# Mutating a nanobody against a SecDF P1 head subdomain protein

The target is a SecDF P1 head subdomain domain-containing protein from Rhodothermales.

Target sequence: MPDPAPPPSPDVAPPTDVVLAGEGLVVTVGTESLRLGADAVRAVERIEDAYMGPTLAVVLTDAAAERFAEMTGANVGKQVVVTLDGGVLIALTVQGRITDGQLPVPVGPGGPEDLERRVREAVVAR

Starting nanobody, numbered sequentially along the chain: QVQLVESGGGLVQPGGSLRLSCAASGFTSFRPNMAWFRQAPGKEREGVSWLFSFSGSKTYVDSVKDRFTISRHNANNTVYLQMNMLKPEDTAIYYCAAARGLSTSPSEDAFDYWGQGTQVTVSS

Predicted structure:
């Protein structure tokens, strides 16, 4: 059995085979992308992680969660890459099909409050 | 106000099956990492199975590998442990546990919320 995956890191370099994401908050798995706007996100919940610090859990609608499960199920071993306006926020290795319908975005205690605000604005965009 | 309530324990013969349930309430929209632990008489509590929500990882202690399956049904916010091919050494109180953080540590120290436990007894 593989060990549990390490916590996500926002400074991980983007994988070379990831399709460049466009404007807004976007999740990419392999060549598949999903915009995380008002149609895809039903909630954002701040959690305080002892290891990663402050983190936003981006909680998907049922439809987006089903799509994300399909994307991750087809791409085990590849990365889930979340971008904001083309800039990588986090990359995680897919350990299995992700059916819980949520993504973490660490926002860091030392980072600008602007990142959390920008993410919250992006998830309500149409 | 987080509550975890286990059910589904009981007495079963060796080779039998049980399905444990853990109903979670008091969480908002966030679906936490979940685990099952067990404590046999006279032994330390040990981890049995873990579901790590953000990575899709499901893990098991070696002694239950290929016999136990952890799952979550999002619609009813319930975590299950399907236990097949039960053995007398699986006799224990089984506890459901949850963590709000992103930690993928299997240690019980990583889990913030615990249920009351449900007894599983495997005897011939």
């Amino acid at each position: 059995m593989p060990d549990p995956a390490p916590p996500p890191s926002p400074d991980v370099a983007p994988p070379t085979d990831v399709v460049l994401a466009g404007e807004g908050l976007v999740v990419t798995v392999g060549t598949e992308s999903l915009r995380l706007g008002a149609d895809a996100v039903r909630a954002v919940e701040r959690i305080e992680d002892a290891y990663m610090g402050p983190t936003l859990a981006v909680v998907l609608t049922d439809a987006a969660a089903e799509r994300f499960a399909e994307m991750t199920g087809a791409n085990v071993g590849k990365q889930v890459v979340v971008t904001l306006d083309g800039g990588v926020l986090i990359a995680l290795t897919v350990q299995g099909r992700i059916t819980d319908g949520q993504l973490p975005v660490p926002v860091g205690p030392g980072g600008p409050e602007d990142l959390e605000r920008r993410v919250r604005e992006a998830v309500v965009a149409r | 106000q987080v509550q975890l309530v286990e059910s589904g324990g009981g007495l079963v013969q060796p080779g039998g099956s049980l399905r444990l349930s853990c109903a979670a309430s008091g969480f908002t929209s966030f679906r936490p990492n979940m685990a099952w632990f067990r404590q046999a008489p006279g032994k330390e509590r040990e981890g049995v199975s873990w579901l790590f929500s953000f990575s899709g990882s499901k893990t098991y202690v070696d002694s239950v590998k290929d016999r136990f399956t952890i799952s979550r049904h999002n619609a009813n916010n319930t975590v299950y442990l399907q236990m097949n091919m039960l053995k007398p050494e699986d006799t224990a109180i089984y506890y459901c546990a949850a963590a709000r953080g992103l930690s993928t540590s299997p240690s019980e120290d990583a889990f913030d919320y615990w249920g009351q436990g449900t007894q599983v007894t495997v005897s011939s």

Every structure and binding outcome here comes from computation rather than experiment.

## Round 1: serine 29 to glycine, serine 103 to asparagine

Together, these mutations are predicted to destabilize the complex severely. In the starting design, Ser29 in CDR1 rests against target Val59, and Ser103 in CDR3 makes a backbone hydrogen bond to target Asp49. The variant has no reliable pose, so what becomes of these contacts is unknown. The starting nanobody remains the working design.

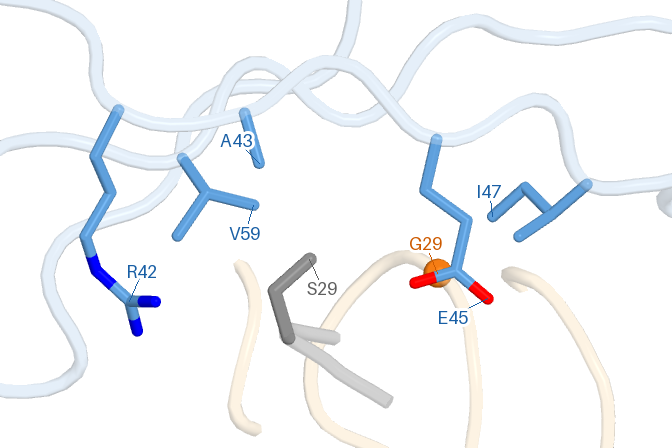
Serine 29 to glycine, overlaid on the earlier pose near target Glu45 and Val59, with the old side chain gray, the new orange and target residues blue. These views use one predicted model apiece and draw its polar contacts as dashes; the discussion ignores those that don't recur across predictions.

## Round 2: serine 53 to methionine, glycine 56 to tyrosine

The modelled interface deteriorates with this CDR2 pair. Met53 lies against target Asp100, as serine did, while Tyr56 only grazes target Arg97. The nanobody shifts, gaining contact with target Pro7 but losing the backbone hydrogen bond from its Ser55 to target Gln95, and its Arg31 packing on target Asp100. The added bulk may displace the loop. Neither mutation is kept.

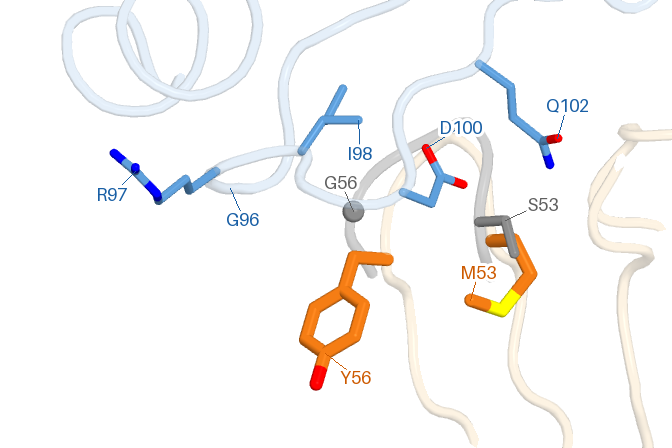
Serine 53 to methionine and glycine 56 to tyrosine, with target Arg97 and Asp100.

## Round 3: phenylalanine 52 to isoleucine, serine 53 to aspartate

This combination is computed to be highly unfavorable and is dropped. Phe52 has no consistent target contact, whereas Ser53 touches target Asp100. An aspartate there could repel that carboxylate, but with two mutations and no dependable pose, the cause stays uncertain.

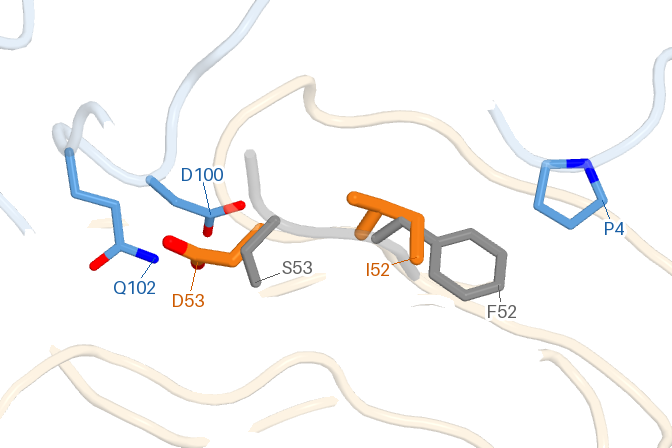
Phenylalanine 52 to isoleucine and serine 53 to aspartate, overlaid on the earlier pose near target Pro4 and Asp100.

## Round 4: phenylalanine 52 to leucine, serine 53 to lysine, leucine 102 to lysine

Strong destabilization is predicted, and the working design stands. The nanobody's Leu102 nestles among target Ile47, Asp49, Met52 and Thr55, a partly hydrophobic patch where a charge could be costly to bury. Lys53 might seem a natural partner for target Asp100, yet the variant finds no convincing pose in which to test that pairing.

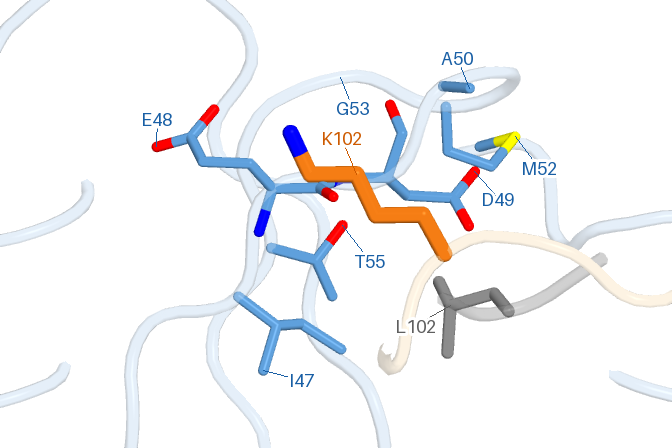
Leucine 102 to lysine, overlaid on the earlier pose beside target Ile47, Asp49, Met52 and Thr55.

## Round 5: arginine 31 to isoleucine, serine 53 to leucine, serine 55 to glycine

The modelled interface deteriorates sharply, and all three are discarded. Arg31 hydrogen bonds with target Asp100 and Gln102, Ser53 also touches Asp100, and Ser55 pairs its backbone with that of target Gln95 and Gly96. Losing polar side chains and loosening CDR2 could both matter, though the variant's placement is too uncertain to tell.

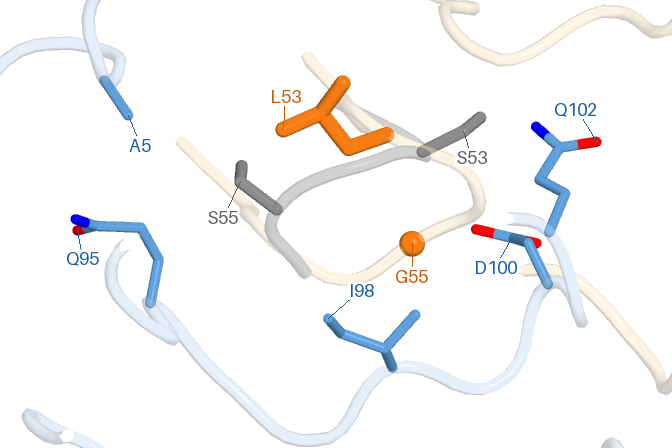
Serine 53 to leucine and serine 55 to glycine, overlaid on the earlier pose near target Gln95 and Asp100.

## Round 6: glycine 56 to tryptophan, serine 103 to threonine

These mutations are computed to be unfavorable and are set aside. Gly56 skims target residues Gln95 to Ile98, where an indole may not fit, and threonine adds a branch at the position that bonds to target Asp49. No trustworthy pose supports either explanation.

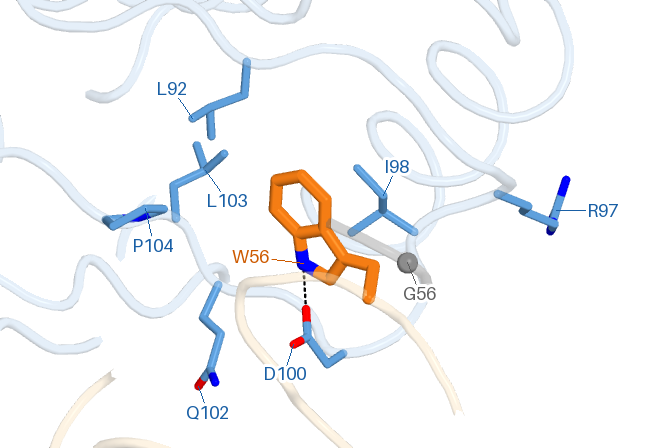
Glycine 56 to tryptophan, with target Arg97, Ile98 and Asp100.

## Round 7: serine 53 to aspartate, threonine 104 to valine

The pair is predicted to destabilize the complex greatly, leaving the working design unchanged. Thr104 in CDR3 has no lasting target contact, and the variant has no well-defined pose. Asp53 recurs from round 3, which makes its charge near target Asp100 a suspect, although it is never tested alone.

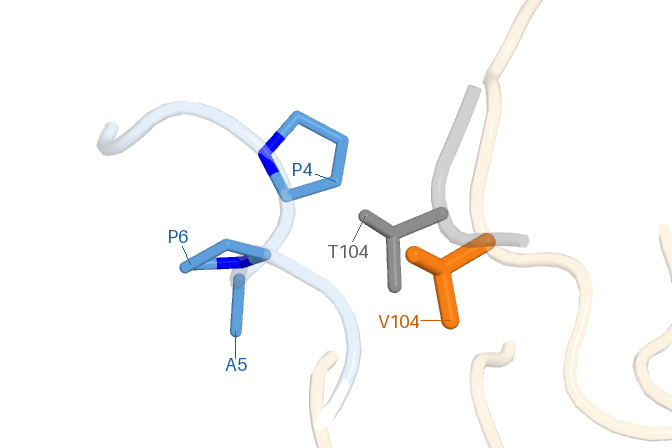
Threonine 104 to valine, overlaid on the earlier pose near target Pro4, Ala5 and Pro6.

## Round 8: serine 29 to histidine, arginine 100 to lysine

Here the modelled interface improves, and both mutations enter the working design. His29 trades serine's contact with target Val59 for packing on target Ala43 and a backbone hydrogen bond to target Glu45. In CDR3, Arg100 only brushed target Ile47, and Lys100 makes no persistent contact.

Firmer attachment to the target strand may outweigh the lost packing on target Asp100 and the lost Ser55 bond to target Gln95, but neither mutation can be credited separately.

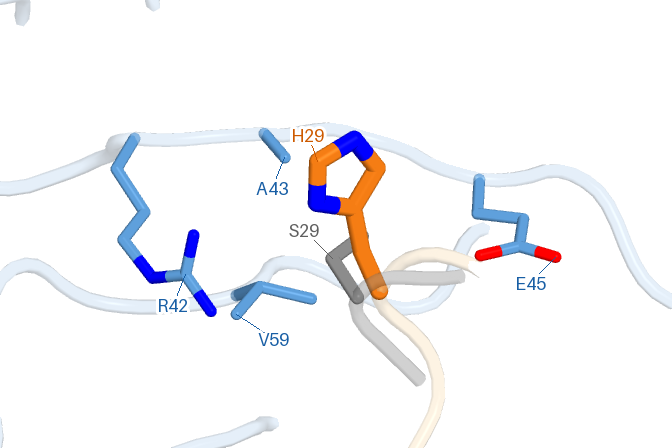
Serine 29 to histidine, with target Ala43, Glu45 and Val59.

## Round 9: phenylalanine 30 to tryptophan, leucine 102 to tyrosine

The computed effect is unfavorable, so the pair is not adopted. Trp30 retains phenylalanine's contacts with target Glu45, Ile47 and Ala57 but loses target Gln102. The nanobody's Tyr102 hydrogen bonds to that glutamine and reaches target Pro104, while giving up packing on target Asp49. These exchanges do not clearly explain the decline.

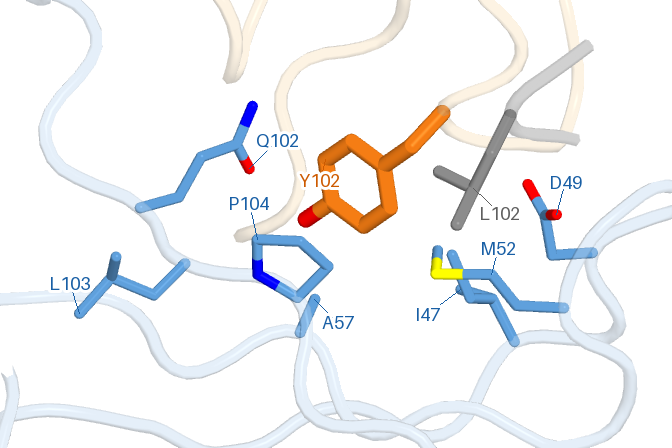
Leucine 102 to tyrosine, with target Ile47, Asp49, Met52, Gln102 and Pro104.

## Round 10: leucine 102 to tyrosine

Alone, this mutation leaves the modelled interface about as good as before and is not carried forward. The ring adds contacts with target Ala57, Gln102 and Pro104, but packing on target Asp49 goes, and the nanobody's Phe30 loses target Gln102. Gains and losses may cancel. The comparison suggests that Trp30 causes the decline in round 9.

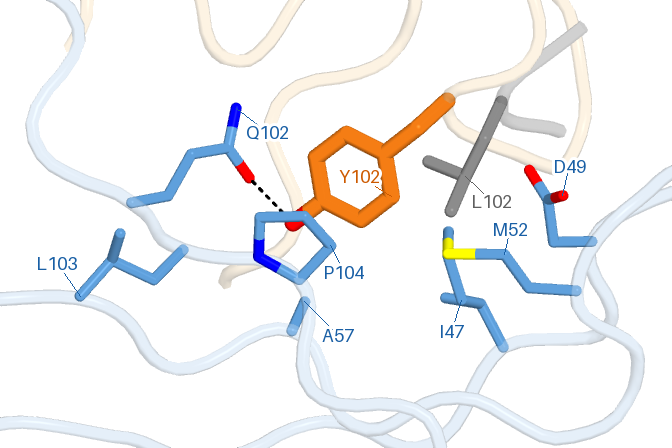
Leucine 102 to tyrosine, with target Asp49, Ala57, Gln102 and Pro104.

## Round 11: phenylalanine 52 to tyrosine, glycine 56 to leucine

Destabilization is predicted, and both are left behind. Neither original residue holds a steady contact in the working design, whereas Tyr52 meets target Pro4 and Leu56 meets target Thr99 and Asp100. Extra contact need not help: leucine against a carboxylate is a poor match, and the loop may need glycine's flexibility.

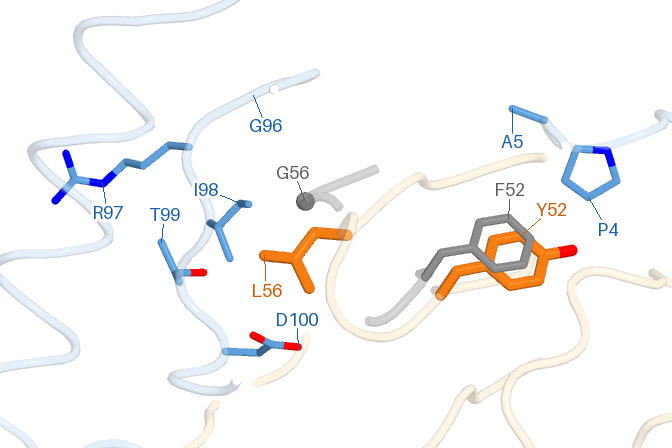
Phenylalanine 52 to tyrosine and glycine 56 to leucine, with target Pro4, Thr99 and Asp100.

## Round 12: phenylalanine 30 to tryptophan, leucine 102 to tyrosine, threonine 104 to aspartate

This trio is predicted to stabilize the complex and joins the working design. Trp30 packs against target Glu45, Ile47 and Ala57, though without the backbone bond to Glu45. Tyr102 keeps leucine's contacts and adds target Ile90 and Pro104. The nanobody's Arg31 leaves the like charge of target Arg42 and forms a salt bridge with target Asp100.

Only Asp104 distinguishes this variant from round 9, so it makes the difference in this background. Since it merely grazes target Gln95, its effect is probably indirect.

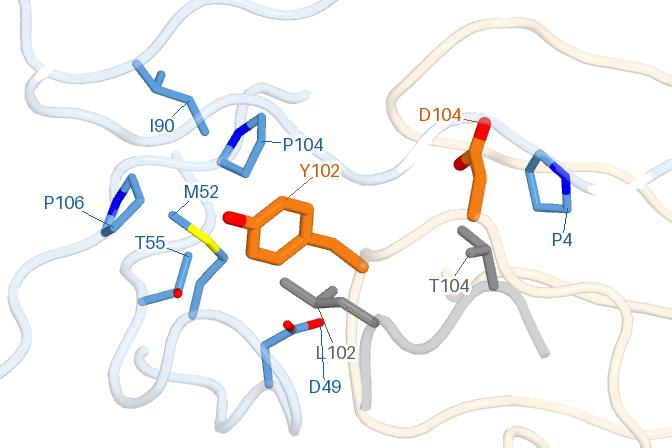
Leucine 102 to tyrosine and threonine 104 to aspartate, with target Asp49, Met52, Ile90 and Pro104.

## Round 13: serine 57 to glycine

Removing this CDR2 side chain is computed to be favorable, and Gly57 is kept. Ser57 presses against target Gln95, while glycine only lightly touches Gln95 and its neighbor Gly96. No new contact explains the gain; glycine may relieve crowding or let the loop turn more easily.

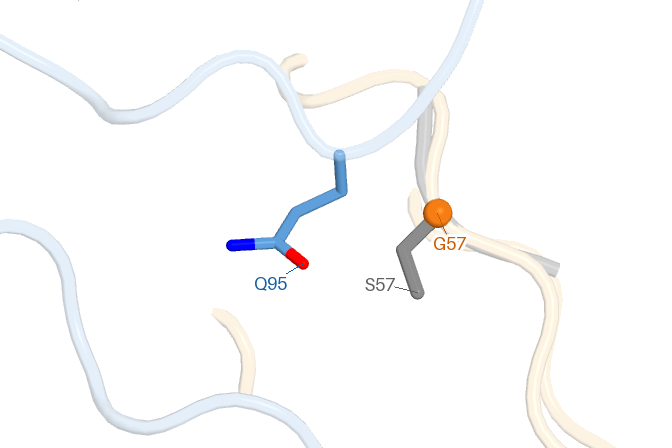
Serine 57 to glycine, with target Gln95.

## Round 14: leucine 51 to aspartate, glycine 56 to arginine

The modelled interface deteriorates drastically, and the working design is retained. Leu51 sits at the fringe of target Asp100, and Gly56 lies near target Arg97, so each mutation could bring like charges together. Without a credible pose this remains conjecture, though every variant replacing Gly56 fares worse.

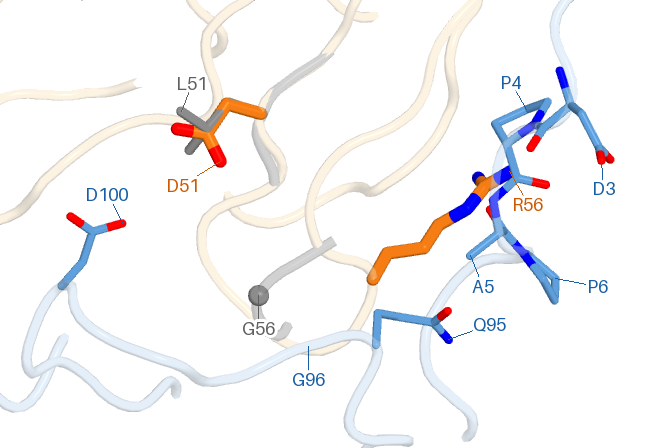
Leucine 51 to aspartate and glycine 56 to arginine, overlaid on the earlier pose near target Gln95, Gly96 and Asp100.

## Round 15: serine 103 to asparagine

This single mutation is predicted to destabilize the complex severely and is rejected. Ser103 hydrogen bonds to target Asp49 through both backbone and side chain, whereas Asn103 scarcely reaches it. The nanobody's Tyr102 also loses target Ile90, and its Arg31 gives up the Asp100 salt bridge and returns toward target Arg42. The longer amide apparently cannot reproduce serine's geometry, which may also contribute to round 1.

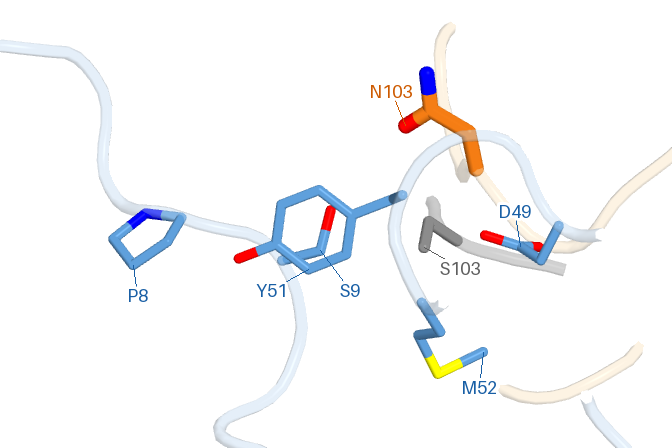
Serine 103 to asparagine, with target Asp49, Tyr51 and Met52.

## What the target wants from a binder

The best design is that of round 13, with a confidently modelled interface and far better predicted binding than the start. It carries His29, Trp30, Gly57, Lys100, Tyr102 and Asp104.

Final sequence: QVQLVESGGGLVQPGGSLRLSCAASGFTHWRPNMAWFRQAPGKEREGVSWLFSFSGGKTYVDSVKDRFTISRHNANNTVYLQMNMLKPEDTAIYYCAAAKGYSDSPSEDAFDYWGQGTQVTVSS

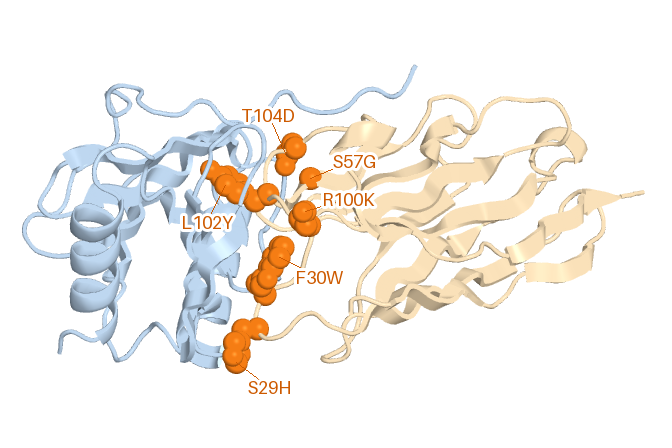
The final complex, with the target pale blue, the nanobody pale orange and mutated side chains as orange spheres.

The predictions favor aromatic side chains at nanobody positions 30, 54 and 102, covering the target surface around Ile47, Met52, Ala57, Ile90 and Pro104. Trp30 with Tyr102 pays off only alongside Asp104. Polar anchors surround this patch: Thr28 and His29 bond to target Glu45, Arg31 and framework Arg72 pair with target Asp100, and Ser103 holds target Asp49.

In CDR2, the predictions favor small residues: Ser53 beside target Asp100, Ser55 bonding to the backbone of target Gln95 and Gly96, and glycines at 56 and 57. They argue against asparagine at 103 and, less directly because the mutations come in groups, against bulk or charge at 53 and 56, replacing Phe52, and lysine at 102.